User: A cysteine lies in the site this nanobody addresses on Prp, the ribosomal processing cysteine protease of Bacillota.

The target is: MIKIKIARDEHGISLISMQGHAEYDQYGKDIVCSAASTIIIGGINAIAQLGYLSFISYKVDAGDVELEINNTECAELQIILNTLLVQFQSIEESYPKYIQVQEV

The starting nanobody is: QLQLVESGGGLVQAGGSMRLSCAASRNSGFDIMGWHRQAPGKQRELVAKIFAGLIDYADSVKGRFTISRDNTKNTVYLQMNSLKVEDTAVYYCAAFPLFGEGEYWGQGTQVTVSS

Here is the predicted structure of the unmutated complex.
Amino acid sequence: MIKIKIARDEHGISLISMQGHAEYDQYGKDIVCSAASTIIIGGINAIAQLGYLSFISYKVDAGDVELEINNTECAELQIILNTLLVQFQSIEESYPKYIQVQEV
Amino acid sequence: QLQLVESGGGLVQAGGSMRLSCAASRNSGFDIMGWHRQAPGKQRELVAKIFAGLIDYADSVKGRFTISRDNTKNTVYLQMNSLKVEDTAVYYCAAFPLFGEGEYWGQGTQVTVSS
């Protein structure tokens, strides 16, 4: 199961954490892993290419991606971050056994 | 399975430059890709890793080494400048699937920096 954790401060999303191990063998694994990987990779690339990488701190290891938002008052960055949240929630709606989105 | 093949190693004088390449046998754009090195009698250590637009370097190589990725060629590069004798090691390409199990390693390529 992949677990997405979102934290907020008074201005917006302050943390995106993605954790999980693909324990599942078969069919649903490839769909959820591919979708979640695409969302997080595309999100990181958008943050970097649109010029907001200096607004985040990050830690990336196998099965553990953490993005901390150091400047939560940037409206453009918050649009990117909320887009990622909605995309993860869209996967969760279809595949609730394979991915969970939790606000902490 | 993922296979990794390093190339570009060899002998170089201190202060020189060298570029390593790592070809992956399948698309590796969703993997954490990196370079590690192991000097004789020492433990293998991280040199650099890349995931999407995120790059990390070991402190010992910051400002001298540059990791880059060409996803159209499934290839990761390590540009090594201002080489020191202490950089002498076997350099390994590594891939860590973000959500998969396992670690994938190349065979290694020898880099020897002579004074």
């Amino acid at each position: 199961m992949i677990k997405i954790k979102i934290a907020r401060d008074e201005h917006g999303i302050s943390l995106i954490s993605m954790q999980g191990h693909a324990e599942y063998d078969q069919y649903g694994k490839d769909i959820v892993c591919s979708a979640a990987s695409t969302i997080i990779i595309g999100g990181i690339n958008a943050i970097a290419q649109l010029g907001y990488l200096s607004f985040i701190s990050y830690k990336v290891d196998a099965g553990d991606v953490e993005l901390e938002i150091n400047n939560t008052e940037c409206a453009e960055l918050q649009i990117i971050l909320n887009t990622l949240l909605v995309q993860f929630q869209s996967i969760e709606e279809s595949y609730p056994k394979y991915i969970q989105v939790q606000e902490v | 399975q993922l296979q990794l093949v390093e190339s570009g190693g060899g002998l170089v004088q201190a202060g020189g430059s060298m570029r390593l390449s790592c070809a992956a046998s399948r698309n590796s754009g969703f993997d954490i890709m990196g370079w590690h090195r192991q000097a004789p009698g020492k433990q293998r250590e991280l040199v650099a890793k890349i995931f999407a637009g995120l790059i990390d370097y070991a402190d010992s190589v910051k400002g001298r080494f540059t990791i880059s990725r060409d996803n159209t060629k499934n290839t990761v590069y390590l540009q090594m400048n201002s080489l020191k004798v202490e950089d002498t090691a076997v350099y390994y390409c590594a891939a860590f699937p973000l959500f998969g199990e396992g670690e994938y390693w190349g065979q290694g390529t020898q880099v020897t920096v002579s004074s």

How do they meet?

Advisor: Numbering each chain sequentially, the binder's CDR3 loop reaches that cysteine, target Cys33, while CDR1 and CDR2 cover a target helix and neighbouring strand. All structures and outcomes here are computed, so they are plausible but untested by experiment.

User: With that design as the baseline, what does K49G+I55L do in CDR2?

Advisor: Lys49 forms a salt bridge with target Asp61 and a hydrogen bond to Val60's backbone, while Ile55's backbone bonds to target Tyr58. The pair is expected to reduce affinity sharply. No reliable pose emerges; losing lysine's charge is a plausible cause.

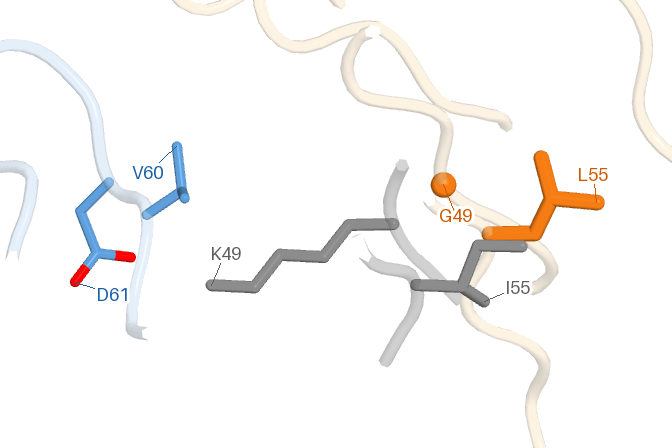
K49G+I55L beside target Val60 and Asp61, with old side chains gray, new ones orange and target residues blue. The close-ups each come from a single predicted structure, whose polar contacts are dashed; only those that persist from model to model count as bonds in the text.

User: And F96I+P97L in CDR3?

Advisor: Phe96 and Pro97 only graze target Ala62. Reduced affinity is expected, and the binder's placement becomes uncertain. These residues may support the loop's shape.

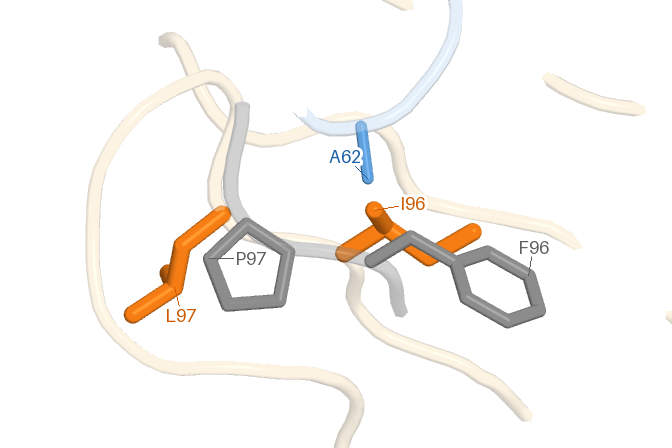
F96I+P97L beside target Ala62.

User: What about F51W+F99Y?

Advisor: CDR2's Phe51 rests on target Ile41, Ile44 and Val60; CDR3's Phe99 meets target Ile2, Met18, Cys33 and Ala36. A large reduction in affinity is expected. With no dependable structure, neither enlarged ring can be singled out.

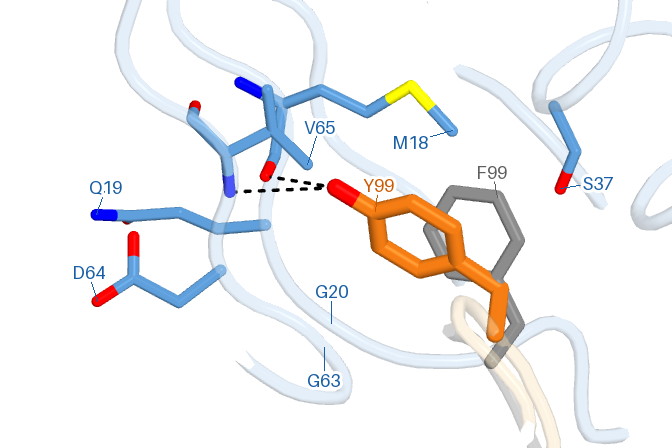
F99Y near target Met18, Gly20 and Ser37.

User: How does I32D+F99W fare?

Advisor: CDR1's Ile32 lies against target Val60 and Asp61, and Phe99 occupies the pocket by target Cys33. This trial is expected to reduce affinity greatly, leaving no clear pose. Aspartate may repel target Asp61, and tryptophan may crowd the pocket.

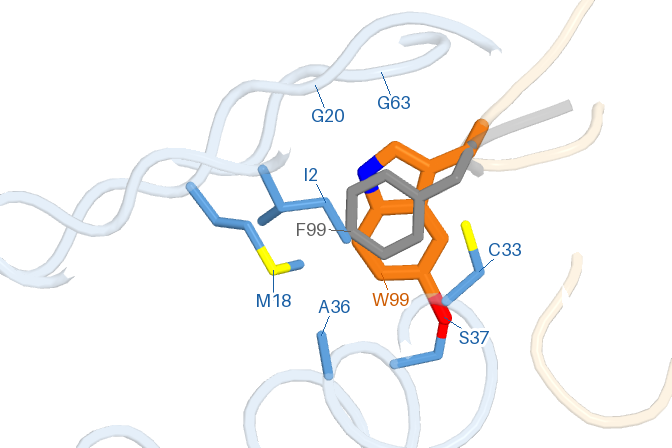
F99W near target Met18, Cys33 and Ala36.

User: And K49Y+L54V?

Advisor: Lys49 pairs with target Asp61, and CDR2's Leu54 covers target Ile44 and Tyr58. Expected affinity drops steeply. The arrangement is unresolved, but tyrosine cannot replace the charge, and valine may have too little reach.

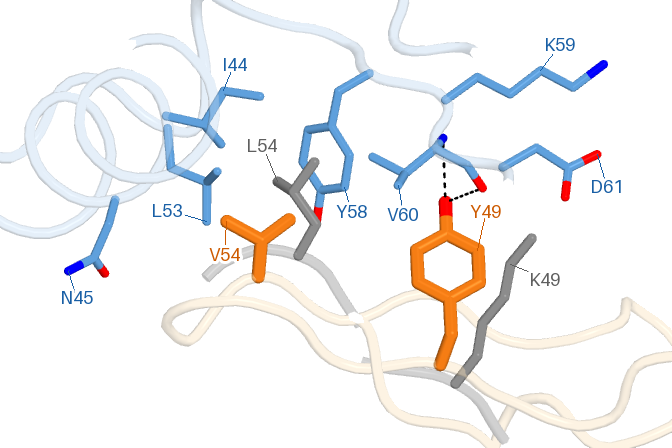
K49Y+L54V near target Ile44, Tyr58 and Asp61.

User: What happens with F30L+I32H in CDR1?

Advisor: Phe30 contacts target Ser37 and Ile41, while Ile32 contacts target Val60 and Asp61. The edits are expected to reduce affinity substantially. No convincing pose results; polar histidine may suit the target's valine poorly.

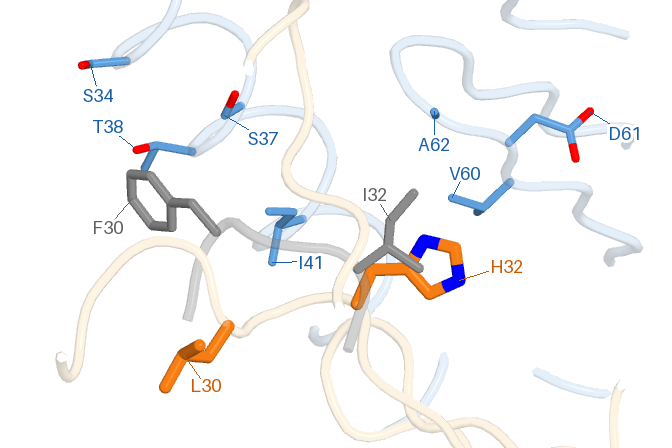
F30L+I32H near target Ser37, Ile41 and Val60.

User: And G29F+F99Y?

Advisor: CDR1's Gly29 brushes target Ile41, and Phe99 sits in the pocket. Affinity is expected to stay about level, so the baseline stands. Phe29 takes over Phe30's contact with target Ile41. Tyr99 keeps target Cys33 and gains a backbone hydrogen bond with target Ala22, but loses the other pocket packing. Gains and losses may cancel.

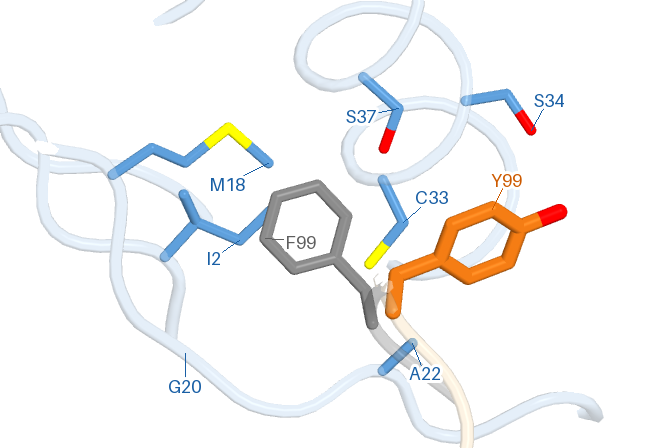
F99Y near target Met18, Ala22 and Cys33.

User: What does A52V+I55W do in CDR2?

Advisor: Ala52 nestles against target Ile41 and Ile44, and Ile55's backbone bonds to target Tyr58. This is expected to reduce affinity. Val52 meets target Ile41 and Asn45, Trp55 only skims target Tyr58, and binder Gly53 loses its hydrogen bond to target Asn45. Extra bulk probably shifts the loop, outweighing new packing elsewhere.

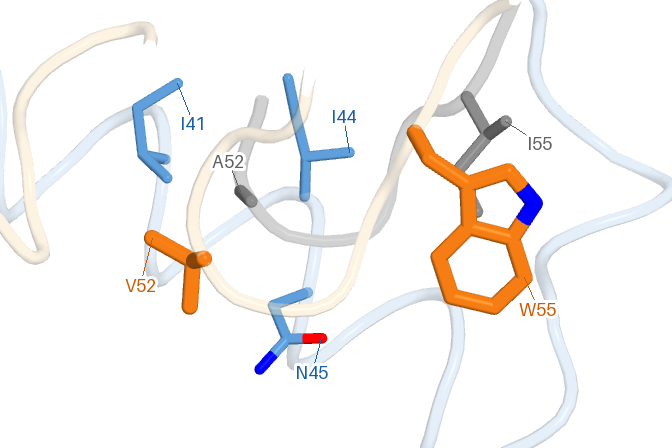
A52V+I55W near target Ile41, Ile44 and Asn45.

User: And F30I+L54I?

Advisor: Phe30 touches target Ser37 and Ile41; Leu54 touches target Ile44 and Tyr58. The expected result is reduced affinity. Ile30 keeps only target Ile41, and although Ile54 keeps both partners, binder Ile55 loses its hydrogen bond. Branching nearer the backbone at 54 may disturb that neighbour.

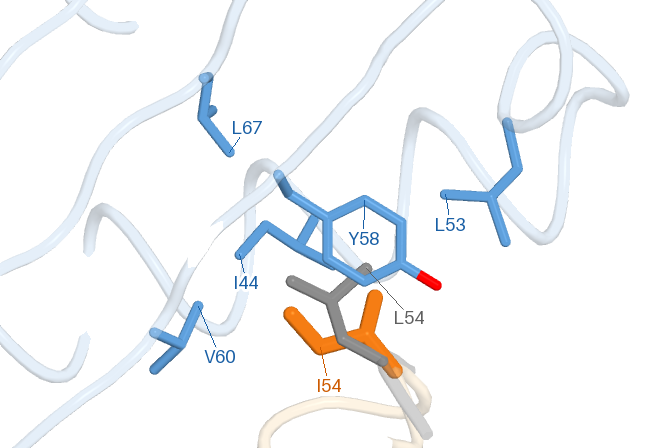
L54I near target Ile44 and Tyr58.

User: What about G29E+F30S?

Advisor: Gly29 scarcely reaches target Ile41, while Phe30 leans on target Ser37 and Ile41. The pair is expected to enhance affinity and becomes the baseline. Both new residues touch the helix only lightly, so contacts do not explain the gain. Polar side chains may suit this edge of the interface.

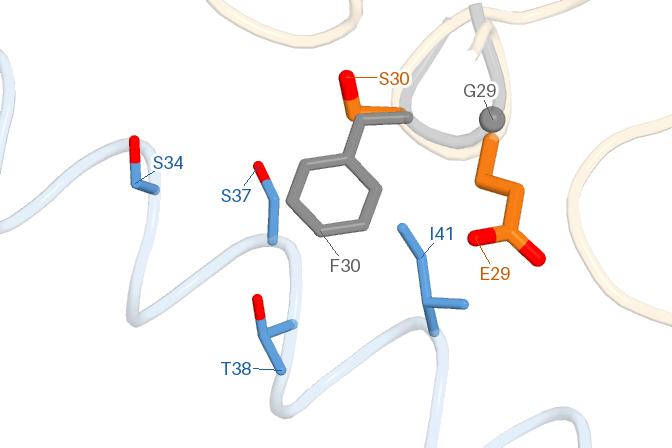
G29E+F30S near target Ser37 and Ile41.

User: From there, what does L54I+E101Y do?

Advisor: Leu54 covers target Ile44 and Tyr58, and CDR3's Glu101 grazes target Tyr24. Greatly reduced affinity is expected. Ile54 retains its packing and Tyr101 meets target His21, but the binder's backbone bonds to target Asn45 and Tyr58 vanish. Both trials containing L54I lose the Tyr58 bond, suggesting that isoleucine misaligns CDR2.

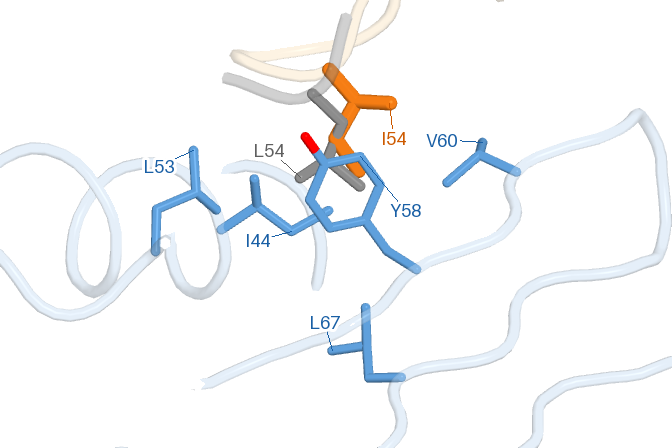
L54I near target Ile44, Tyr58 and Val60.

User: And K49L+E101Y?

Advisor: Lys49 bonds to target Val60 and Asp61; Glu101 skims target Tyr24. This is expected to reduce affinity severely, with no trustworthy pose. Leucine can make neither of lysine's bonds, which probably contributes.

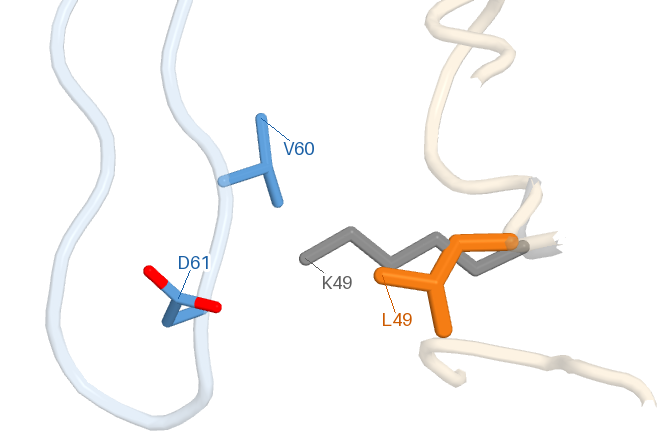
K49L laid onto the baseline pose beside target Val60 and Asp61.

User: How about F99W+E101Y?

Advisor: Phe99 now contacts target Ile2, Met18, Gly20 and Cys33, with Glu101 brushing target Tyr24. Expected affinity falls sharply. Placement is uncertain; tryptophan may overfill the pocket, though its effect is not isolated.

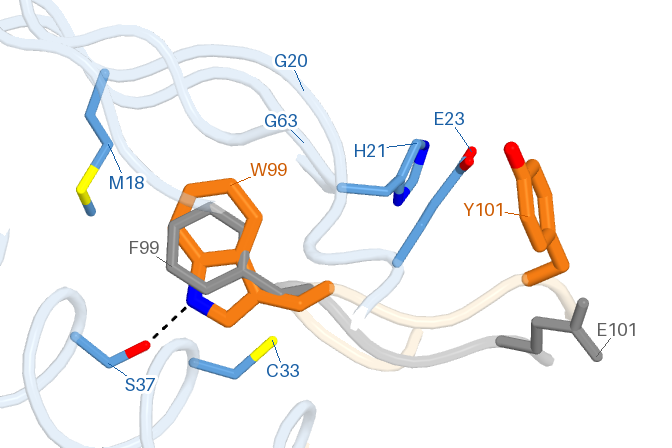
F99W+E101Y near target Met18, His21 and Cys33.

User: And F51W+I55S?

Advisor: Phe51 spans target Ile41, Ile44 and Val60, and Ile55 bonds to target Tyr58. Together the edits are expected to reduce affinity greatly. Trp51 adds contact with target Tyr58, but Ser55 disengages and binder Gly53 loses its bond to target Asn45. Added packing apparently cannot compensate for lost backbone bonds.

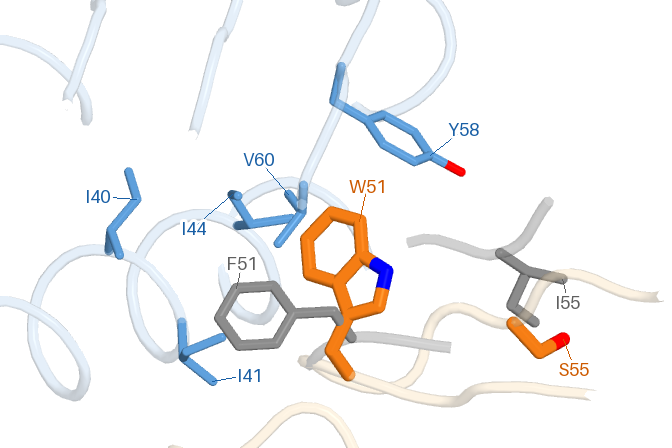
F51W+I55S near target Ile41, Ile44 and Tyr58.

User: What follows from S30M+K49V?

Advisor: Ser30 lightly touches target Ser37 and Ile41, while Lys49 holds target Val60 and Asp61. A steep reduction in affinity is expected. No settled pose appears, plausibly because valine cannot supply the salt bridge.

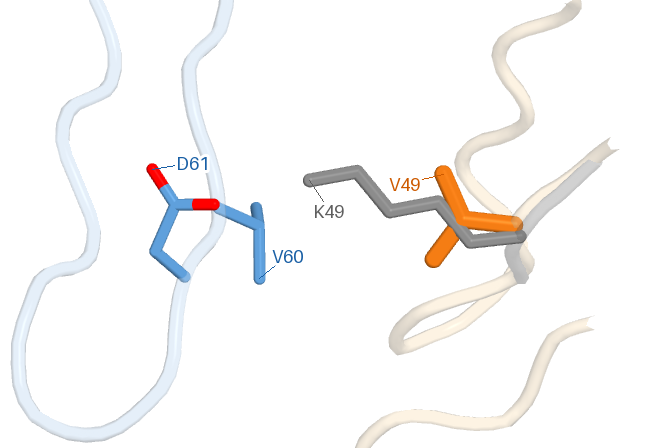
K49V laid onto the baseline pose beside target Val60 and Asp61.

User: And E29V+A52L?

Advisor: Glu29 grazes target Ile41, and Ala52 fits against target Ile41 and Ile44. This trial is expected to reduce affinity heavily. The geometry is uncertain, but leucine may be too large so close to the helix.

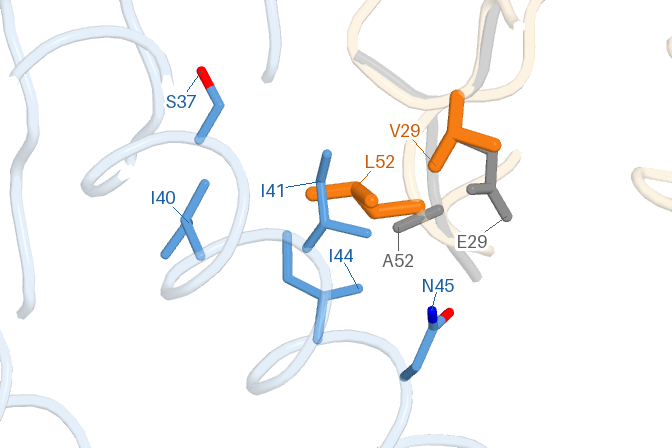
E29V+A52L laid onto the baseline pose near target Ile41, Ile44 and Asn45.

User: What does G53A+I55P do in CDR2?

Advisor: The backbones of Gly53 and Ile55 bond to target Asn45 and Tyr58, respectively. These edits are expected to enhance affinity greatly, and they join the baseline. Both bonds persist, and binder Ile32 gains contact with target Ala62. Alanine and proline restrict backbone motion, so they may hold the loop in its binding shape.

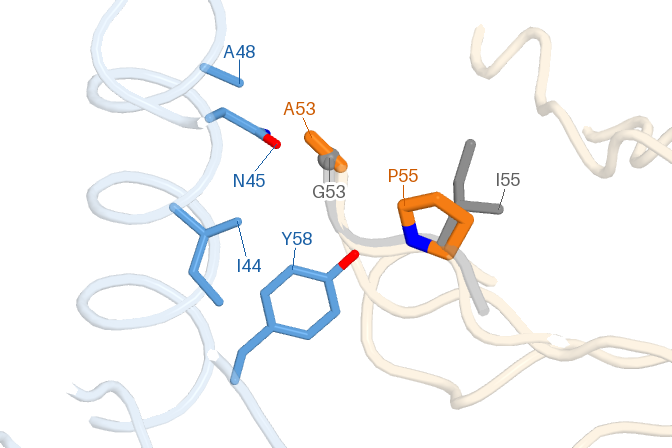
G53A+I55P near target Asn45, Ala48 and Tyr58.

User: And L98N+F99L in CDR3?

Advisor: Leu98 rests on target Val65 and shares a backbone hydrogen bond with target Gly63; Phe99 meets target Ile2, Met18, Gly20, Cys33 and Gly63. The expectation is much reduced affinity, without a reliable pose. Polar asparagine and the missing ring probably leave this hydrophobic region poorly filled.

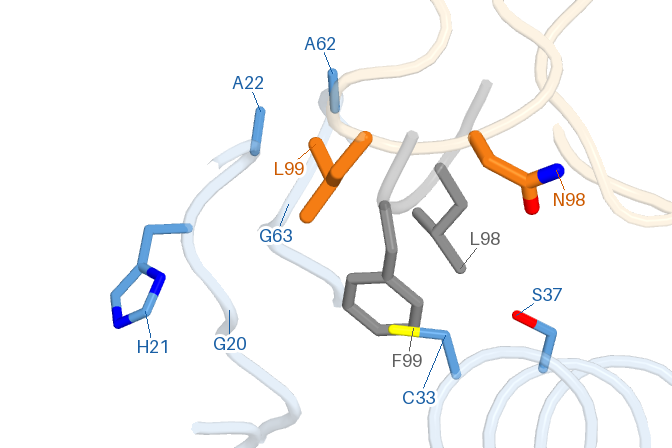
L98N+F99L laid onto the baseline pose near target Gly20, Cys33 and Gly63.

User: Which design comes out best?

Advisor: The one carrying G29E+F30S+G53A+I55P, with a confidently modelled interface and much higher expected affinity than the start.

Its sequence is: QLQLVESGGGLVQAGGSMRLSCAASRNSESDIMGWHRQAPGKQRELVAKIFAALPDYADSVKGRFTISRDNTKNTVYLQMNSLKVEDTAVYYCAAFPLFGEGEYWGQGTQVTVSS

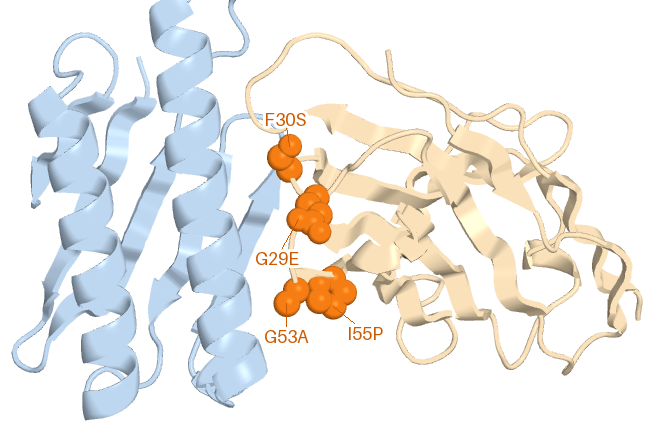
The final complex, with the target pale blue, the binder pale orange and changed side chains as orange spheres.

User: What does this target want from a binder?

Advisor: The predictions favor hydrophobic packing secured by well-placed polar bonds. In CDR3, that means Leu98 against target Val65 and Phe99 beside target Cys33, with tyrosine tolerated at 99 in one pairing. Along the target's Val60 and Asp61, they favor the binder's nonpolar Ile32 and positively charged Lys49.

Against the helix, they favor binder Phe51, a small Ala52 and Leu54, with Ala53 and Pro55 maintaining backbone bonds to target Asn45 and Tyr58. Binder positions 29 and 30 can be polar.

Because the edits come in pairs, individual preferences remain inferences. Still, the predictions argue against replacing binder Lys49, enlarging Ala52, or putting tryptophan at 51 or 99, isoleucine or valine at 54, or tyrosine at 101. Above all, they disfavor extra packing that costs CDR2 its backbone hydrogen bonds.